# Reshaping a nanobody against an alphaproteobacterial ester cyclase

A phenylalanine projects from a helix near the C-terminus of this alphaproteobacterial ester cyclase, beside a stretch of flexible-looking loop. The starting nanobody was modelled around that ring.

Target sequence: MTHDNSETLRRFIETVWNRGDLSNLGDFVGESYEIRHDPGDPWDGKTLTREGFAERVRVSRAPCPDQAFASVDMFDGGDRIAMTWTWRATHLGEIAGFAPTGKTIKMSGATVYFFKDGKICGHWQIADRLSVFRQLSASG

Starting nanobody: DVQLQASGGGSVQAGGSLRLSCVASQNIFHSLVYGWYRQVPGSQRERVALIFDDDTNYAGSVEGRFTISRDNAKNSIYLQMNNLKPEDSAVYYCRAPWYPSYWGQGTQVTVSS

Backbone model:
Amino acid sequence: MTHDNSETLRRFIETVWNRGDLSNLGDFVGESYEIRHDPGDPWDGKTLTREGFAERVRVSRAPCPDQAFASVDMFDGGDRIAMTWTWRATHLGEIAGFAPTGKTIKMSGATVYFFKDGKICGHWQIADRLSVFRQLSASG
Amino acid sequence: DVQLQASGGGSVQAGGSLRLSCVASQNIFHSLVYGWYRQVPGSQRERVALIFDDDTNYAGSVEGRFTISRDNAKNSIYLQMNNLKPEDSAVYYCRAPWYPSYWGQGTQVTVSS
């Protein structure tokens, strides 16, 4: 049985995060999902069920339904895949205490995704959330 | 499950000072942003001040008079309010506003002319 974890990751980013399509989440995410490190994420340090992960996606996308991750580089280490990325969104709901401005916001980051049996079971992430804060602070 | 406890409100004459405090539970220590908001009855809550590490943001009406600060050792956020004006009278709330936000209990500030 052969799993292409890089292909699974690419499809996961596009389907789940960029499109918000959770109808086949079990194709991508295991029974549990461990957020090992993600400062600023409300679920940092927690292990979520698949349904808990789905709720995290809904909540995270709500202020920015057009958000889009773009992979810059991907480094396939088998059961761990490192991805560097950029992210763009329209500020349509409250983020970091700022009421929606309608402006484009951007950040970048890096994530290591952990795989088990061909499915994602957790991540370690640094997202440049300070850059988002500064962008929103500058627009008033 | 998040606990925020605001205190330090009270009555003061115009030109006076107050210091508000908010103790955040350790369950929200993952939040990178904390802030103060205020509400006058019949109005929406308005942002007063935010802090992300050393970066701050202030509403224009309070800039230069109010200072937000954070003491990580005490898991606490403060709002130093100087040169208070009657229009600063409100219930003040603290929160950790990343995504679904955590609210603190409010504390009343009343500034008499």

Numbering is sequential along each chain, with no antibody scheme applied. All structures and all gains or losses in binding were computed, not measured. Each design added substitutions to the best binder so far, the incumbent.

## CDR2 and the helix around the target's Phe133

The model said L50W, F52Y and Y99V together greatly weakened the interface. In the starting binder, CDR2's Leu50 lay against the target's Gly97, Phe98 and Phe133, and Phe52 against its Arg129, Leu130 and Phe133. CDR3's Tyr99 reached the target's Pro42, Ser60 and Pro63. The variant could not be placed reliably, so crowding by tryptophan was only a guess.

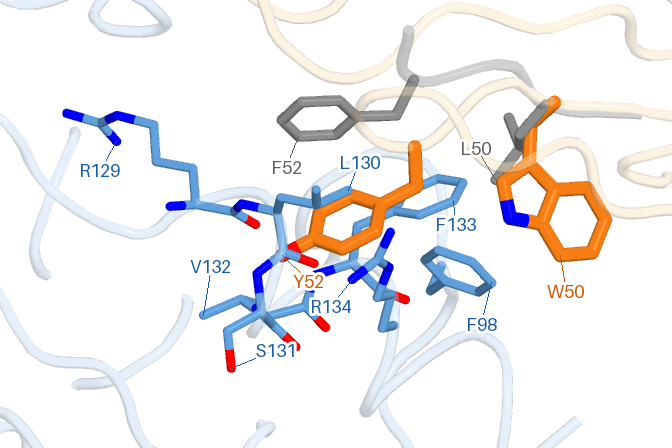
F52Y and L50W, laid onto the earlier pose near the target's Phe98, Leu130 and Phe133, with old side chains gray, new ones orange and target residues blue. Each close-up shows one of several predicted models, with close polar atoms joined by dashes; a bond that most other predictions lack is treated as absent in the text.

The L50Y, N57I and R95K substitutions sharply reduced predicted affinity. The binder's Asn57 had hydrogen-bonded to the target's Ser137, which an isoleucine side chain cannot do. Arg95 in CDR3 had formed a salt bridge with the target's Glu94, and lysine kept the charge with less reach. No dependable complex emerged to separate these effects.

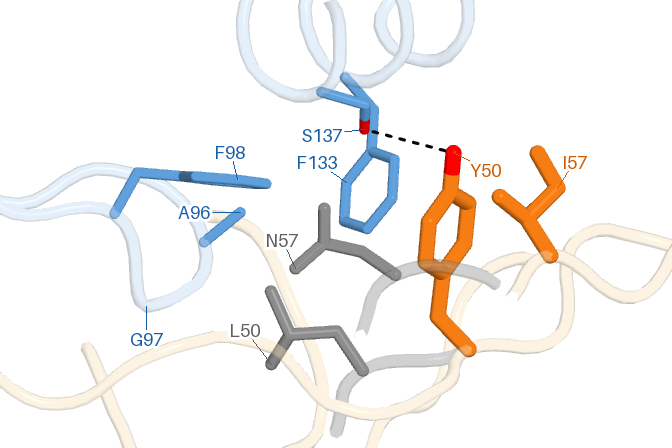
L50Y and N57I near the target's Gly97, Phe98, Phe133 and Ser137.

Against the incumbent, F52L with R95I was predicted to make a far poorer binder. Leu52 still met the target's Leu130 and Phe133 but no longer Arg129, while Ile95 gave up the salt bridge and found no lasting partner. Both the smaller surface and the missing charge plausibly hurt.

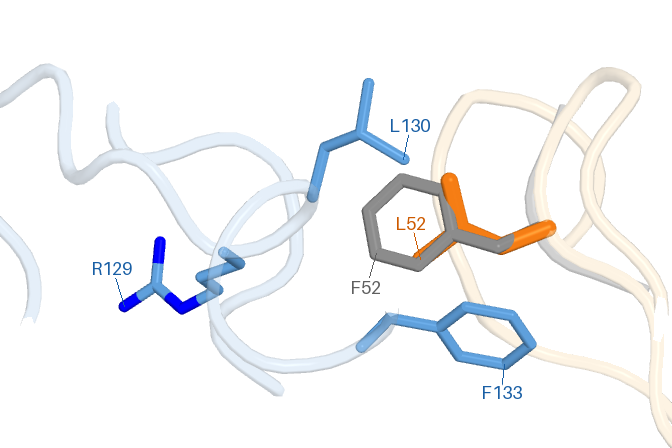
F52L beside the target's Arg129, Leu130 and Phe133.

Given N57A, R95I and Y102A, the binder was expected to bind worse. Ala57 stayed against the target's Phe98 but lost the hydrogen bond to Ser137, and the salt bridge vanished again. CDR3 position 102 had no stable contact before or after, so the lost polar interactions were the likelier cause.

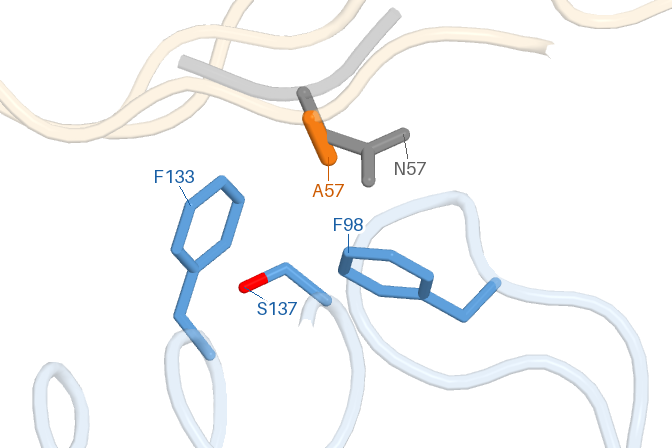
N57A beside the target's Phe98, Phe133 and Ser137.

With L32I and F52H introduced, predicted binding weakened greatly. In CDR1, Ile32 kept the target's Gly40 but let go of Pro39, which the binder's Ser31 picked up. His52 retained phenylalanine's neighbours, though its smaller, more polar ring may have suited the target's Leu130 and Phe133 poorly.

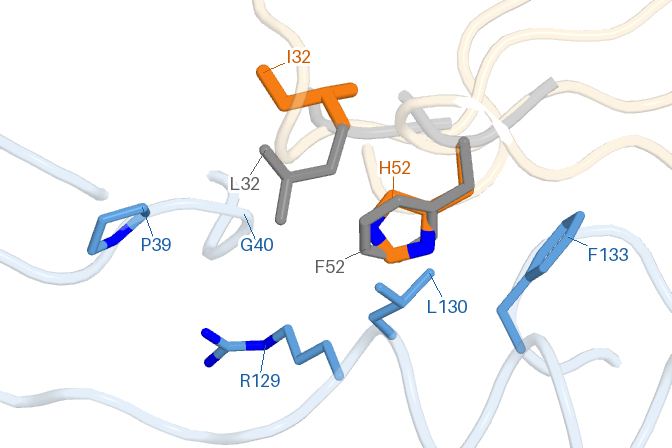
F52H and L32I with the target's Pro39, Gly40, Arg129, Leu130 and Phe133.

## The target's Glu94–Phe98 loop and its surroundings

The model said L50G and Y102P weakened the interface. Gly50 only grazed the target's Phe133, and the binder's framework Tyr37 lost its hydrogen bond to the target's Gly97 backbone. Pro102 stayed clear of the target. Removing leucine probably left a hydrophobic gap.

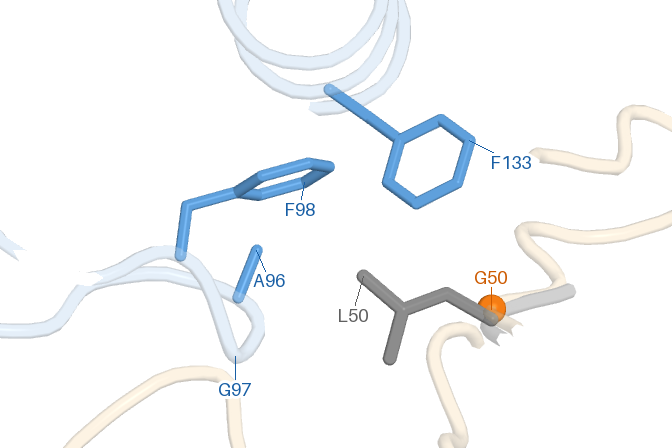
L50G near the target's Ala96, Gly97, Phe98 and Phe133.

The V33P and P97E substitutions were roughly neutral for predicted affinity, and the incumbent stayed. CDR1's Pro33 kept the target's Ala96 but lost Phe133. CDR3's Glu97 merely brushed Ala96 and lacked proline's backbone hydrogen bond to the target's Gly97. New contacts from the binder's Ser31 and Asp53, to the target's Pro39 and Leu130 respectively, may have offset these and other losses.

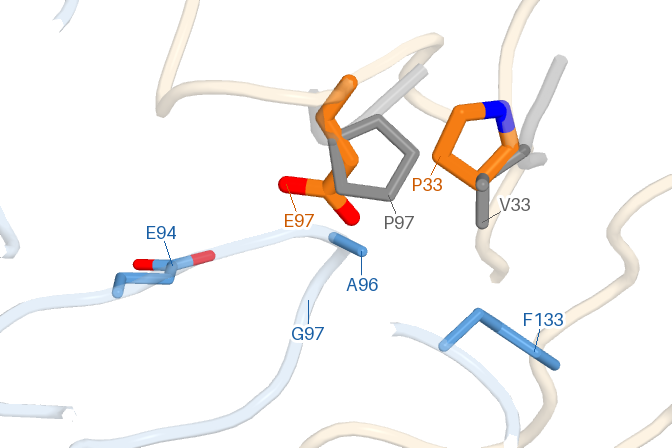
P97E and V33P near the target's Glu94, Ala96, Gly97 and Phe133.

Against the incumbent, L50F with Y99F was predicted to leave a much poorer binder, and no trustworthy pose was found. Position 99 lost only a hydroxyl, whereas position 50 again swapped leucine for a ring. I suspected the ring, though the pair could not establish that.

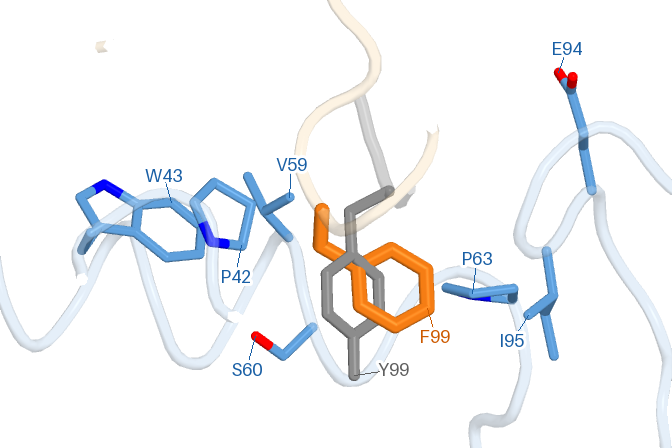
Y99F near the target's Pro42, Trp43, Ser60 and Pro63.

Given L50F, F52I and Y99I, the binder was expected to bind far worse. This design enlarged one neighbour of the target's Phe133, made another smaller and β-branched, and removed the ring beside the target's Pro63. It too lacked a reliable pose, leaving the cause unresolved.

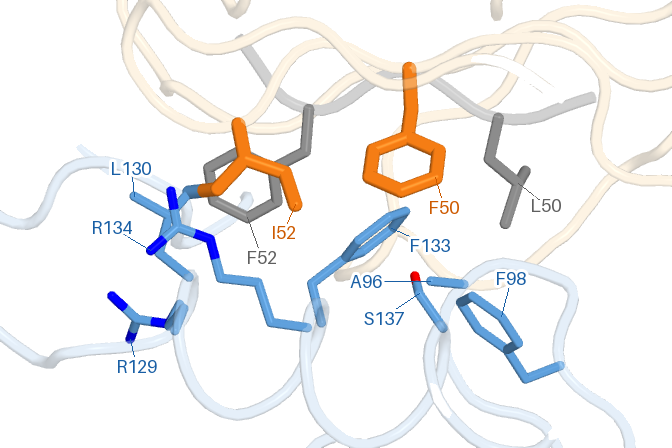
L50F and F52I near the target's Phe98, Arg129, Leu130 and Phe133.

## CDR1, CDR3 and the loop around the target's Pro42

With S31L and P97V introduced, predicted binding improved, and this became the incumbent. CDR1's Ser31 had no regular partner, while Leu31 lightly touched the target's Asp41 and Pro42. Val97 lost proline's hold on the target's Ala96 and Gly97, although later models put it back there. The binder's Tyr37 gained a hydrogen bond to the target's Glu94. Releasing proline's backbone restraint may have helped, but the contacts did not clearly explain the gain.

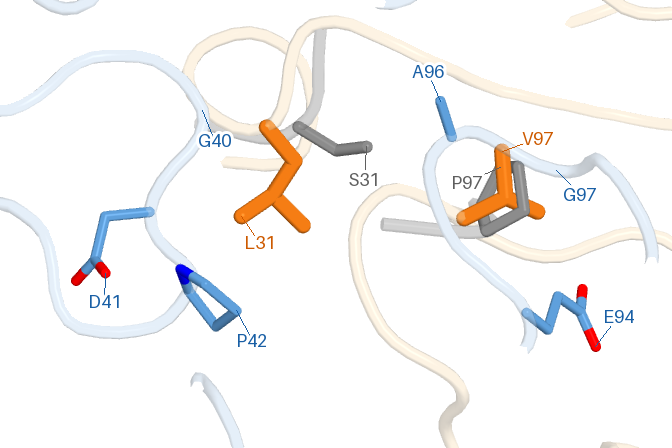
P97V and S31L near the target's Asp41, Pro42, Ala96 and Gly97.

The model said H30R and F52Y weakened the interface. CDR1's His30 had made a backbone hydrogen bond with the target's Gly40 and rested on Asp44. Arg30 lost that bond and hardly reached Asp44, despite the complementary charge. Tyr52 kept phenylalanine's partners, but the binder's Tyr37 and Trp98 lost hydrogen bonds to the target's Glu94 and Ala96 respectively, suggesting a wider shift.

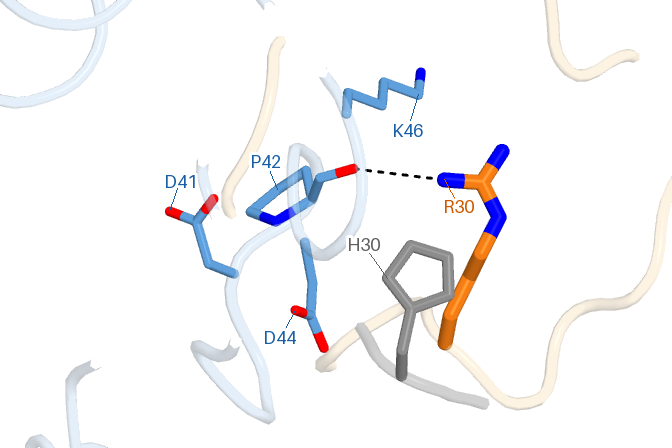
H30R near the target's Asp41, Pro42, Asp44 and Lys46.

The D53Q and P100I substitutions enhanced predicted affinity and were carried forward. CDR2's Gln53 just reached the target's Leu130, where aspartate had made no consistent contact. In CDR3, Pro100 had rested on the target's Glu94, whereas Ile100 lay against Pro42, Trp43 and Val59. Covering that nonpolar patch seemed the likelier benefit, even as CDR1 lost some packing.

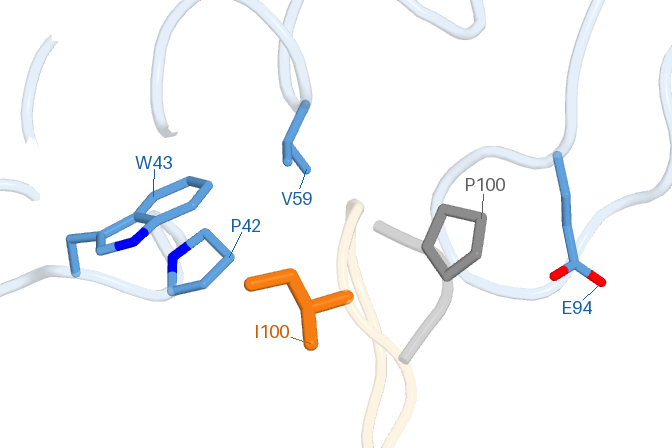
P100I with the target's Pro42, Trp43, Val59 and Glu94.

Against the incumbent, R95E, V97I and Y99F were predicted to make a far poorer binder. Ile97 added the target's Gly97 to its Ala96 contact, and Phe99 kept tyrosine's partners, the target's Ser60, Pro63 and Ile95. The binder's Glu95, however, lost the salt bridge and brought a negative charge toward the target's Glu94, a probable penalty. Ile100 also slipped off the target's Trp43.

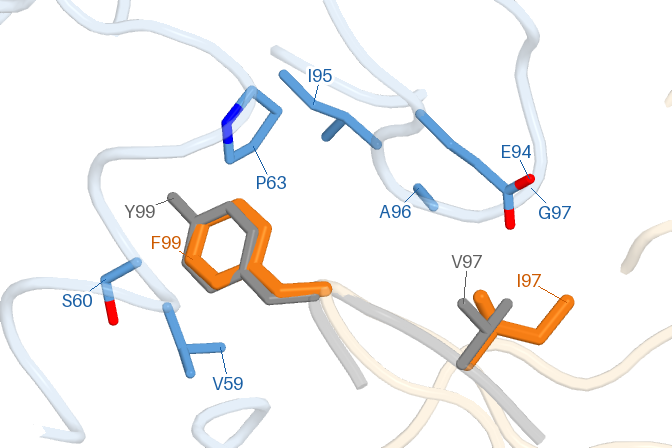
Y99F and V97I near the target's Ser60, Pro63, Ile95, Ala96 and Gly97.

Given T56N, Y99V and S101G, the binder was expected to bind better, and this design took over as incumbent. Val99 kept the target's Ser60 and Pro63 and traded Ile95 for Trp43 and Val59, joining Ile100 on the nonpolar patch. CDR2 position 56 still only skimmed the target's Phe133 and Ser137, and CDR3 position 101 stayed unengaged. Valine was the most visible contributor, though its earlier appearance alongside L50W and F52Y showed it was no guarantee.

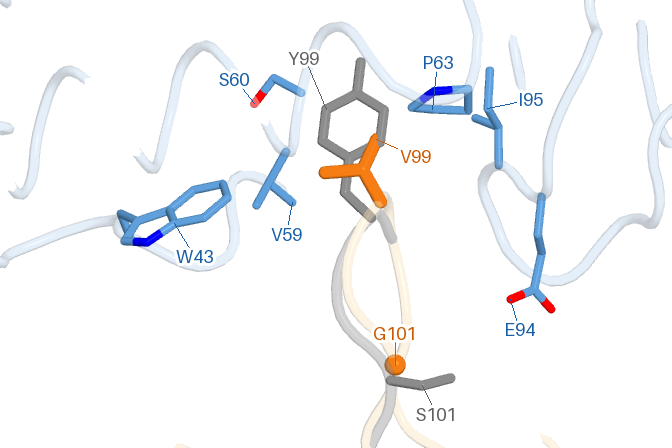
Y99V and S101G near the target's Trp43, Val59, Ser60 and Pro63.

## Around the target's Phe98, Leu130 and Phe133

With V33N and L50Y introduced, predicted binding fell steeply. Asparagine put a polar amide where Val33 had met the target's Ala96 and Phe133, and tyrosine added bulk beside the same ring. As with every earlier aromatic at position 50, the model found no convincing complex.

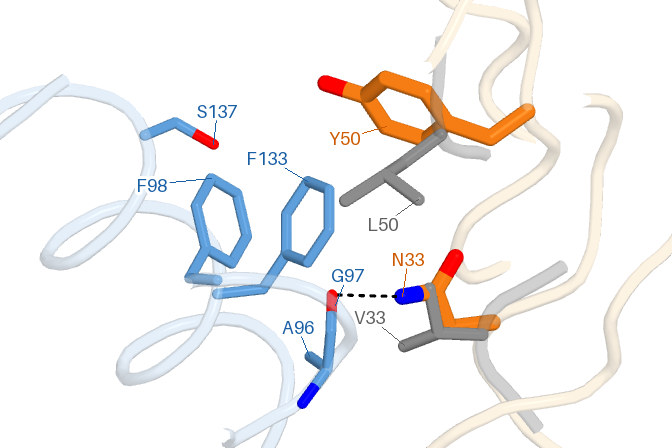
L50Y and V33N near the target's Ala96, Phe98 and Phe133.

The model said V33L and N57Y weakened the interface. Leu33 kept valine's partners, and Tyr57 lay against the target's Phe98 and Ser137 without asparagine's hydrogen bond. The binder's Leu50 and Tyr37 both lost the target's Gly97, although framework Arg47 gained a hydrogen bond there. The larger side chains may have displaced that loop.

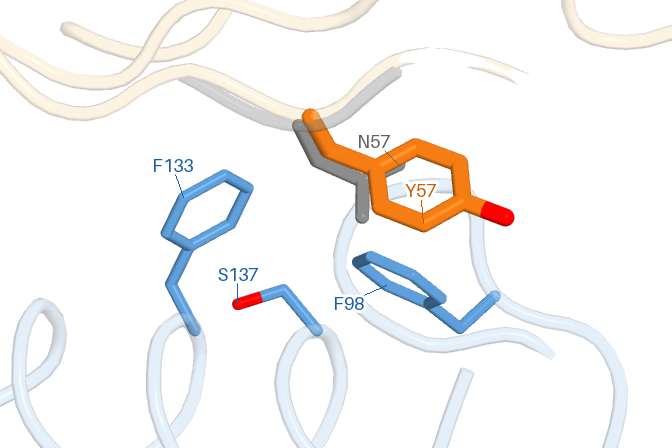
N57Y beside the target's Phe98, Phe133 and Ser137.

The L50T and V97I substitutions greatly reduced predicted affinity. Thr50 reached only the target's Phe133, leaving Gly97 and Phe98, and the binder's Arg47 also lost Phe98. Ile97 kept the same partners as valine. Threonine was probably too short and polar, but since L50G had cost less, V97I may have shared the blame.

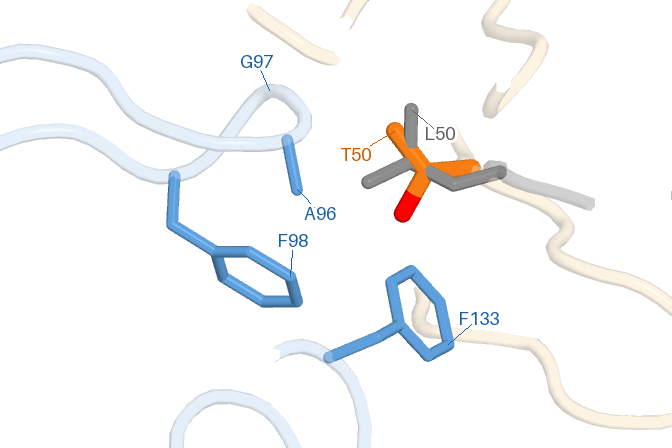
L50T near the target's Ala96, Gly97, Phe98 and Phe133.

Against the incumbent, Q53L with R95M was predicted to leave a much poorer binder. Leu53 sat on the target's Leu130 as glutamine had, while uncharged Met95 lost the salt bridge to Glu94. A new hydrogen bond from the binder's Tyr102 to the target's Pro42 backbone apparently could not compensate.

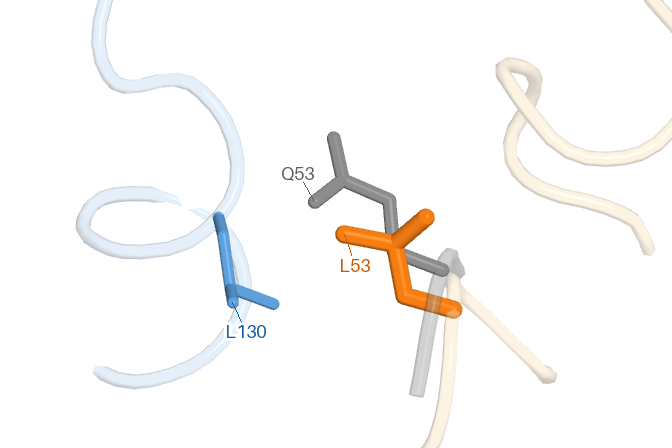
Q53L beside the target's Leu130.

## The interface as a whole

The best design carried S31L, D53Q, T56N, P97V, Y99V, P100I and S101G. It was predicted to bind far better than the start, with a confidently modelled interface.

Final nanobody: DVQLQASGGGSVQAGGSLRLSCVASQNIFHLLVYGWYRQVPGSQRERVALIFQDDNNYAGSVEGRFTISRDNAKNSIYLQMNNLKPEDSAVYYCRAVWVIGYWGQGTQVTVSS

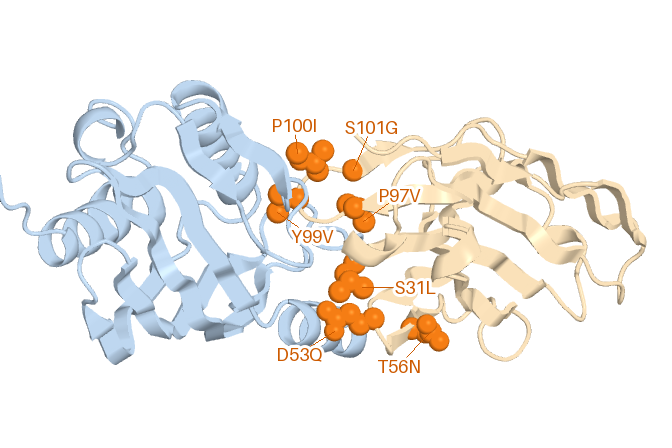
The final complex, with the target pale blue, the binder pale orange and side chains that differ from the start as orange spheres.

The predictions favored a well-fitted hydrophobic cluster around the target's Phe133, made by the binder's Val33, Leu50 and Phe52. Every design that replaced Leu50 or Phe52 did worse. Aromatics at 50 and small residues there both looked worth avoiding, although every substitution was tested in combination.

They also favored keeping the binder's Arg95 opposite the target's Glu94, and Asn57 as a hydrogen-bond partner for Ser137. No design replacing either held level, even with lysine at 95. The binder's Asp55, salt-bridged to the target's Arg134, and Trp98, spanning its Pro42, Ile95, Ala96, Arg129 and Val132, were never varied but remained part of the interface.

The clearest room for predicted gains lay in CDR3, with valine at 97 and compact, branched hydrophobic residues at 99 and 100 covering the target's Pro42, Trp43, Val59 and Pro63. The models favored filling that patch while leaving the Phe133 cluster and the polar anchors intact.